Researcher: The target is the toxin-antitoxin biofilm protein TabA, from Eubacteriales.

Target sequence: MITGSVLQENDYGYLTDRLNQAVRYLEEHDLSALEDGTYVIDGEDIYMMLQSFRVEAPIDAAYETHRKYIDIQYVLEGELELLIGNHSRFIPAGEYNAEQDVQFYEPRENDAHVILQKGEMAILFPEDAHKMICFPKTGETVRIRKAVVKVRV

Starting binder: RSLYDFSEEEKEEYKEFQEEFPDYYGVIIDPGVDIANSLLIISRVSKNKEIREKALKLLDKFLKSR

A model of the two together, with the target as the first chain:
Amino acid sequence: MITGSVLQENDYGYLTDRLNQAVRYLEEHDLSALEDGTYVIDGEDIYMMLQSFRVEAPIDAAYETHRKYIDIQYVLEGELELLIGNHSRFIPAGEYNAEQDVQFYEPRENDAHVILQKGEMAILFPEDAHKMICFPKTGETVRIRKAVVKVRV
Amino acid sequence: RSLYDFSEEEKEEYKEFQEEFPDYYGVIIDPGVDIANSLLIISRVSKNKEIREKALKLLDKFLKSR
């Protein structure tokens, strides 16, 4: 896992060219003008999902990993909480789904808790088991908007 | 632009799913949504396990037909 900010000009010389292309796309484009949905950035190598949430009940489902794509989760609005751990510490829940590129895991205590503010991102590699969480207070509506950029390994 | 182009039959299946689960149990997904993104979100964020599983199965069905 790598955490960073796209609110400043960055040169990640230690990242692959494809990852840098994706991060540069986030730095150079105003995503706030786009409707939610799925967008092609570079064929099947890079695509993006824009997602908005109005959360009035807890989000706390299953940890997941991806094998074909790296996740870049980027915050457009609100605060994004991720629970993270190395997939080797988890017990797989069912088989890998190749169509959706997803492996789910049995519940486990988190190894890390990442809190991302607007303009910040997390790069989640195939070994990074992760899930989104949100725990609104009673009567609260929590608003979150994020981009999930999929970058082919 | 949407990554996927869904048939009228697939759109109707999604509509039937939405009518069964119209409020996603405390998570409101913003309008203007494509079907694949919606099913993905629901499968991860709905507090109801049955809804998550149905969304996952429907998404899997739609992606396998491609």
């Amino acid at each position: 896992m790598i955490t960073g900010s796209v609110l400043q000009e960055n040169d990640y010389g230690y990242l692959t060219d494809r990852l840098n292309q994706a991060v540069r796309y986030l730095e150079e484009h105003d995503l706030s003008a786009l409707e939610d949905g799925t967008y092609v950035i570079d064929g099947e190598d890079i695509y993006m999902m824009l997602q908005s949430f109005r959360v009035e009940a807890p989000i706390d489902a299953a940890y997941e990993t991806h094998r074909k794509y790296i996740d870049i989760q980027y915050v457009l609005e609100g605060e994004l909480e991720l629970l993270i751990g190395n997939h080797s510490r988890f017990i797989p829940a069912g088989e890998y789904n190749a169509e959706q590129d997803v492996q789910f895991y049995e519940p486990r205590e988190n190894d890390a808790h990442v809190i991302l503010q607007k303009g910040e991102m997390a790069i989640l590699f195939p070994e990074d088991a992760h899930k989104m969480i949100c725990f609104p207070k009673t009567g609260e509506t929590v608003r979150i908007r994020k981009a999930v950029v999929k970058v082919r390994v | 632009r949407s990554l996927y182009d869904f048939s009228e039959e697939e759109k109707e299946e999604y509509k039937e799913f939405q009518e069964e689960f119209p409020d996603y149990y405390g998570v409101i997904i913003d309008p203007g949504v494509d079907i694949a993104n919606s099913l993905l979100i629901i499968s991860r964020v709905s507090k109801n396990k049955e809804i998550r599983e149905k969304a996952l199965k429907l998404l899997d069905k739609f992606l396998k037909s491609r």

Modeller: Every structure and outcome here is a computed prediction, not a laboratory measurement.

Researcher: Does the binder substitution V45Y leave binding unchanged?

Modeller: No, predicted binding goes up. In the binder's second helix, valine rests against target I59. Tyrosine keeps that contact, reaches target F53 and M132, and hydrogen-bonds to K146. A ring with a polar tip seems to suit this hydrophobic patch bordered by lysine. This candidate becomes the parent sequence.

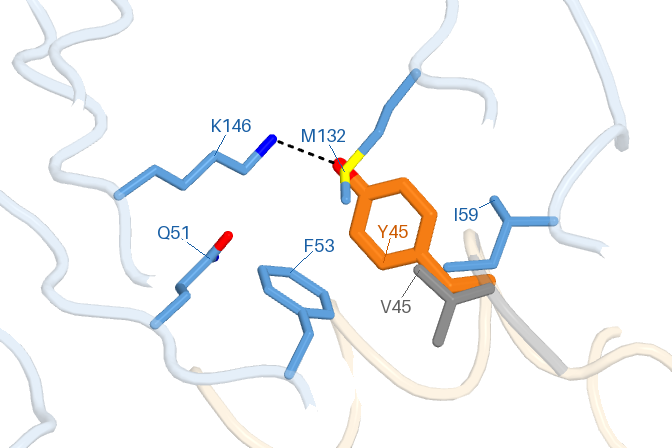
V45Y, with the old side chain gray, the new one orange, and target F53, I59, M132 and K146 blue. Here and below, any dashes link polar atoms that lie close in one sampled model; the discussion ignores those that don't recur across predictions.

Researcher: Does G26Q+V33A disrupt association with the target?

Modeller: Yes, predicted association weakens, so the parent sequence stays. Both positions lie in binder loops. Glycine grazes target R54 and V55, whereas glutamine leans on A57; position 33 only brushes target D36 either way. The loop may need glycine's flexibility, but the substitutions aren't separated.

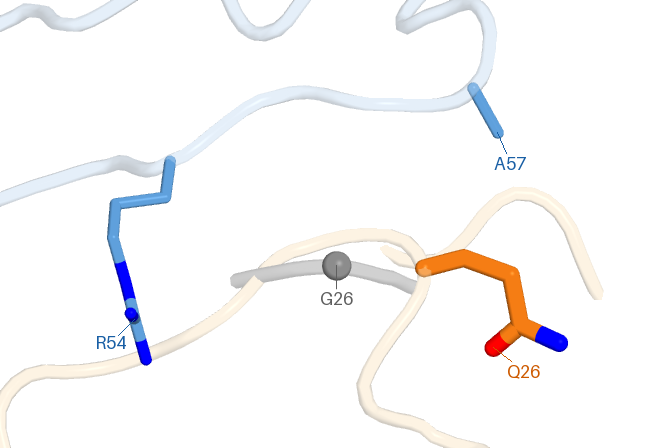
G26Q beside target R54 and A57.

Researcher: Can you tell me whether R44G+Y45W+K47E improves or worsens binding?

Modeller: It greatly worsens predicted binding and is dropped. In the parent sequence, second-helix R44 forms a salt bridge with target E64, hydrogen-bonds to Q100 and lies against F104. Binder Y45 fills its patch, and loop residue K47 touches target A57. The candidate cannot be placed reliably, so its contacts are unknown.

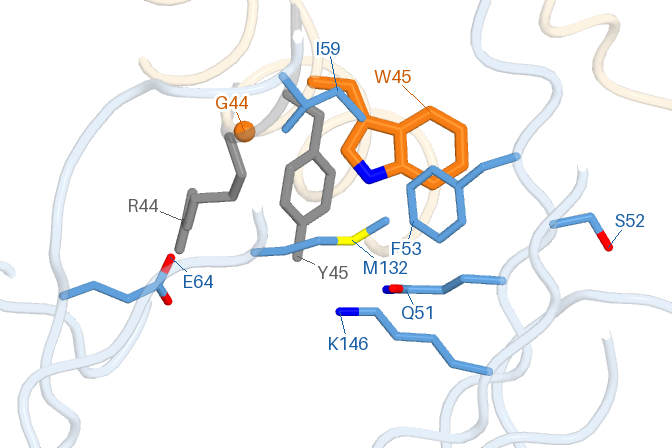
Y45W and R44G overlaid on the parent's pose, near target F53, I59, E64 and M132.

Researcher: Does L3I+I28V+I29P leave binding unchanged?

Modeller: No, predicted binding rises sharply, and all three are kept. In the binder's strand, I28 only skims target S52, while V28 lies against target R54 and hydrogen-bonds with it backbone to backbone. Binder position 29 gains a faint touch on target S52 and F53, and loop position 3 loses target T38 and Y47. A better-seated strand may explain the gain, though no single substitution can be credited.

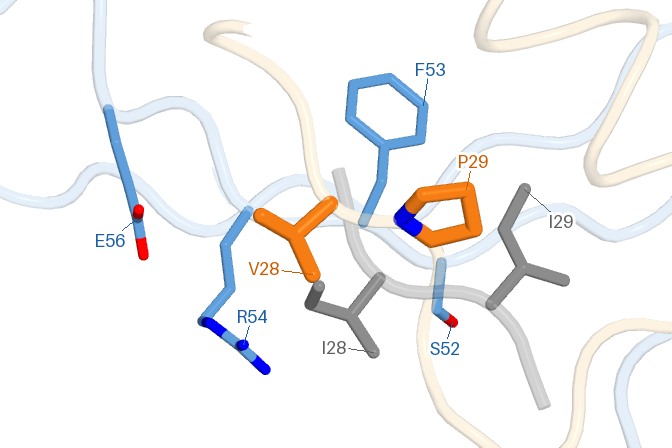
I28V and I29P alongside target S52, F53, R54 and E56.

Researcher: Does L56S+D60N+S65N disrupt association?

Modeller: No, modelled association is promoted, and these third-helix substitutions join the parent sequence. Binder S56 gives up leucine's contact with target F104, but adds a hydrogen bond to Q100 alongside the backbone one. Binder N60 keeps aspartate's bonds to target N97 and Q100 and also meets E99, where losing a negative charge may help. Binder position 65 makes no lasting contact either way.

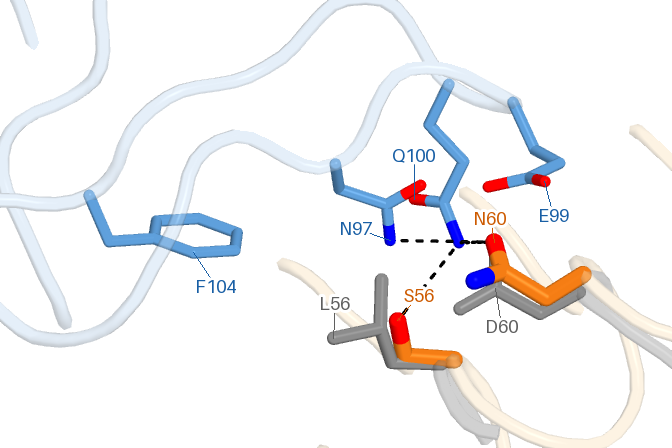
D60N and L56S with target N97, E99, Q100 and F104.

Researcher: Does P22G+I51V improve or worsen binding?

Modeller: It improves predicted binding, and both carry forward. These positions, in the binder's first and third helices, have no stable target contact before or after. Elsewhere, binder V28 gains contact with target E56, and binder K47 with target A57. The effect may be indirect; the contacts don't reveal its cause.

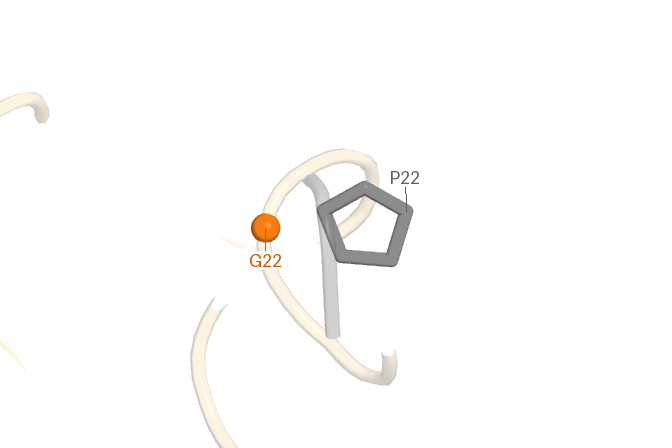
P22G, with no target residue near enough to draw.

Researcher: Does D30T leave binding unchanged?

Modeller: No, predicted binding goes down, so D30 stays. This loop aspartate forms salt bridges with target R54 and R143, despite sitting near the like-charged D36. Threonine keeps the backbone pairing with target S52 and adds a hydrogen bond there, but the lost salt bridges apparently matter more.

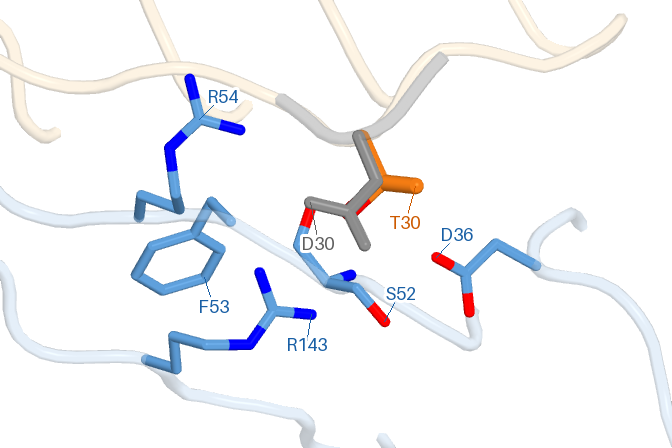
D30T among target D36, S52, R54 and R143.

Researcher: Does I41V+Y45Q disrupt association?

Modeller: Yes, severely in the prediction, and neither is kept. In the second helix, V41 still touches target Q51 and F53. Binder Q45 still meets target F53, I59 and M132, but lacks the bond to K146. Binder N37 also stops packing against target Q51. The smaller side chains probably fill this surface less well.

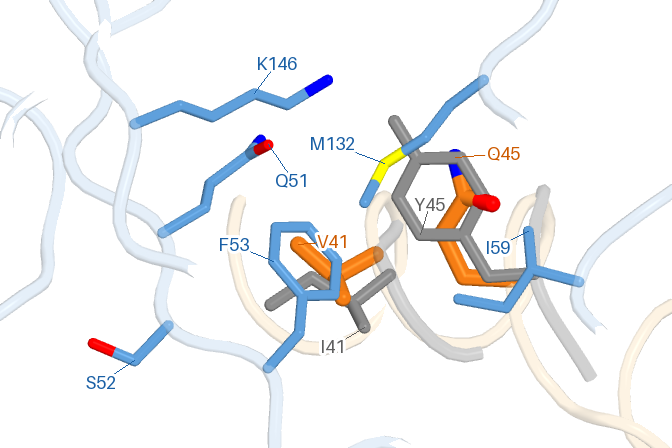
Y45Q and I41V facing target Q51, F53, I59, M132 and K146.

Researcher: Can you tell me whether N37D+Y45W+S56V improves or worsens binding?

Modeller: Predicted binding is much worse, so the parent sequence stands. Second-helix D37 keeps target M49 but loses asparagine's hydrogen bonds to T38 and Q51. Binder W45 covers tyrosine's patch without bonding to target K146. Binder V56 trades serine's side-chain bond to target Q100 for contact with F104. Lost hydrogen bonding is a plausible shared cause.

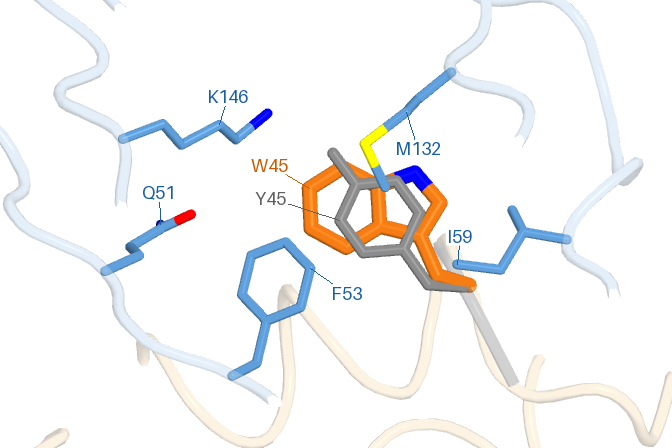
Y45W with target F53, I59, M132 and K146.

Researcher: Does G26S+R44E leave binding unchanged?

Modeller: No, computed binding falls steeply, and the pair is discarded. Binder E44 puts a negative charge beside target E64, replacing a salt bridge with likely repulsion, and loses target Q100, V102 and F104. In the loop, S26 retains glycine's backbone bond to target E56 but not to A57. Either change could contribute.

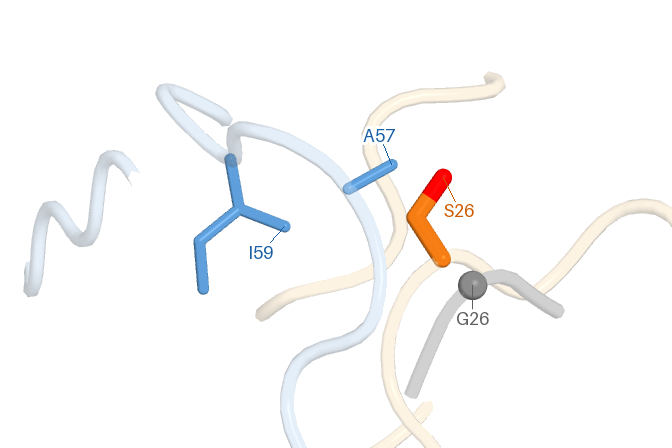
G26S near target A57 and I59.

Researcher: Does V28E+N60L disrupt association?

Modeller: Yes, association is predicted to weaken, so neither is adopted. Binder E28 holds the backbone bond to target R54 but loses valine's packing against R54 and E56. Binder L60 touches target E99, but its nonpolar side chain cannot reproduce asparagine's hydrogen bonds to N97 and Q100.

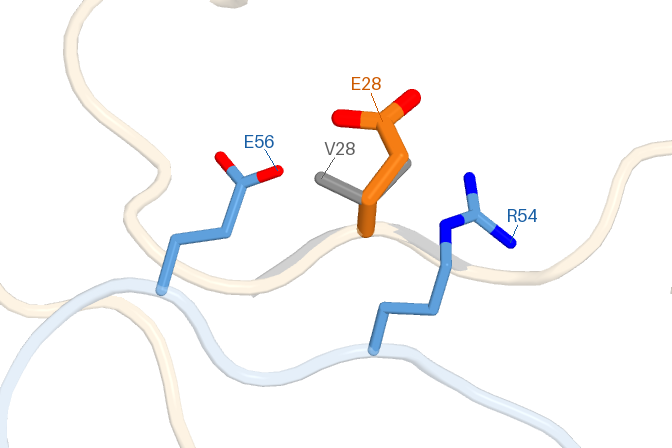
V28E next to target R54 and E56.

Researcher: Does R44L improve or worsen binding?

Modeller: It worsens predicted binding greatly, so R44 stays. No dependable bound arrangement emerges. Leucine can form neither arginine's salt bridge with target E64 nor its hydrogen bond to Q100. Since this substitution comes alone, it suggests that hydrophobicity near target V102 and F104 is not enough.

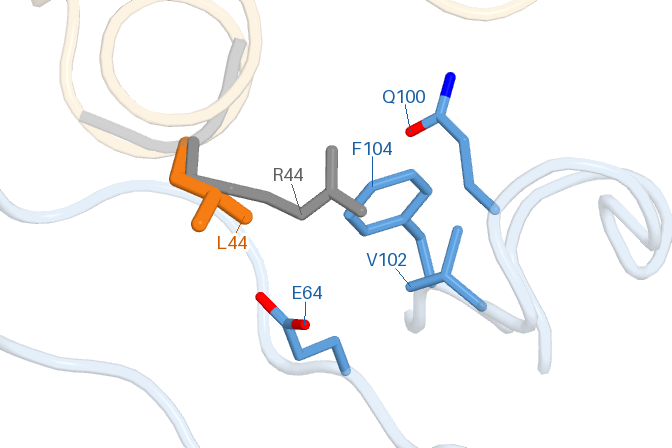
R44L superimposed on the parent's pose, with target E64, Q100, V102 and F104.

Researcher: Does R44S+Y45N leave binding unchanged?

Modeller: No, expected binding drops sharply, and the candidate is set aside. Binder S44 hydrogen-bonds to target E64 but lacks arginine's charge and reach. Binder N45 retains only target I59, losing F53, M132 and K146. Short polar side chains seem unable to span this surface.

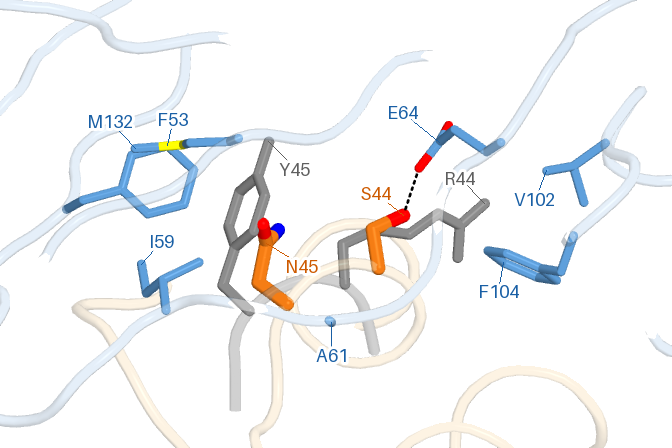
Y45N and R44S with target F53, I59, E64, F104 and M132.

Researcher: Does R44W+N60L+L63Y disrupt association?

Modeller: Yes, modelled association is far weaker, and the parent sequence is retained. The candidate's placement is too uncertain to assign contacts. It removes the side chains that bond to target E64, N97 and Q100, and alters third-helix L63, which rests on target E99. Losing arginine is a likely contributor, given R44L.

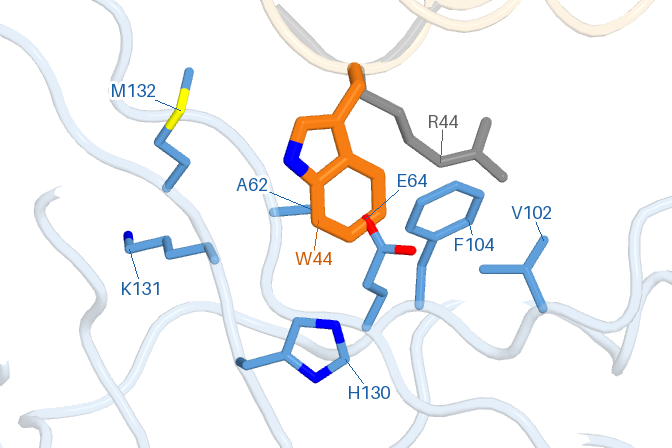
R44W laid onto the parent's pose, near target E64, V102, F104 and H130.

Researcher: Can you tell me whether D34T+L59T+N60L improves or worsens binding?

Modeller: It worsens predicted binding considerably, and none is kept. Binder loop position 34 only skirts the target around G37 either way. In the third helix, T59 loosens leucine's contact with target Q100, while binder L60 touches Q100 without bonding to it or N97. Binder R44 and the S56 backbone also lose their bonds to Q100, suggesting an interdependent network around this target loop.

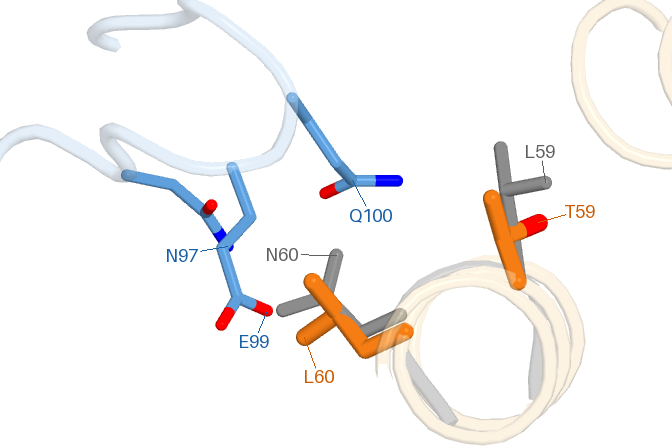
N60L and L59T beside target N97, E99 and Q100.

Researcher: Does Y4V+D34L+S56F leave binding unchanged?

Modeller: No, predicted binding goes far down, so these are dropped. Binder loop position 4 loses a faint touch on target T38, and position 34 remains peripheral. Binder F56 lies against target N97, Q100 and V102 but loses serine's hydrogen bonding to Q100. The ring may crowd that loop, though its effect isn't isolated.

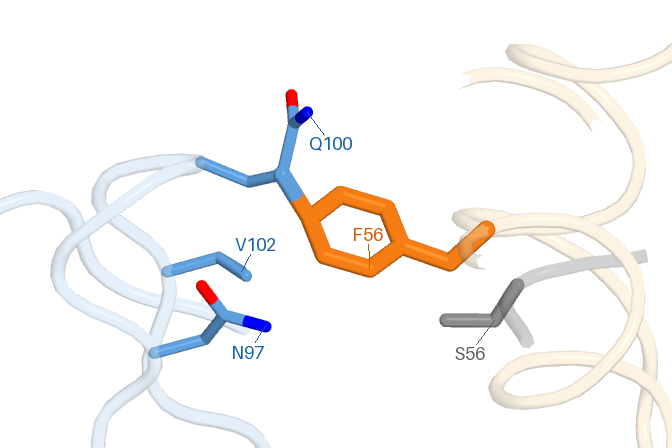
S56F with target N97, Q100 and V102.

Researcher: Which design comes out best overall?

Modeller: The one carrying L3I+P22G+I28V+I29P+V45Y+I51V+L56S+D60N+S65N. It is predicted to bind far better than the starting binder, with a confidently modelled interface.

Final binder: RSIYDFSEEEKEEYKEFQEEFGDYYGVVPDPGVDIANSLLIISRYSKNKEVREKASKLLNKFLKNR

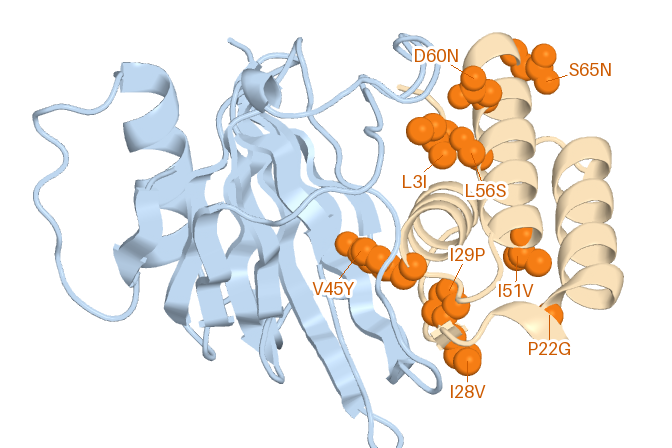
The whole final complex, with the target pale blue, the binder pale orange, and side chains that differ from the start as orange spheres.

Researcher: What does this target want from a binder?

Modeller: In the binder's second helix, the predictions favor arginine at 44, long and positive, to pair with target E64, and tyrosine at 45 to cover target F53, I59 and M132 while bonding to K146. They also favor a negative charge at binder position 30, facing target R54 and R143. Single substitutions support each of these.

The remaining preferences come from combined substitutions and are less certain. The predictions favor backbone pairing along target S52 to A57, with flexible glycine at binder 26 and compact valine at 28. They also favor neutral hydrogen-bonding side chains: binder N37 for target T38 and Q51, and binder S56 and N60 for the target loop around N97 and Q100.

They disfavor removing the charge at binder 44 or 30, replacing the tyrosine at 45, and exchanging the hydrogen bonds at 56 and 60 for hydrophobic bulk.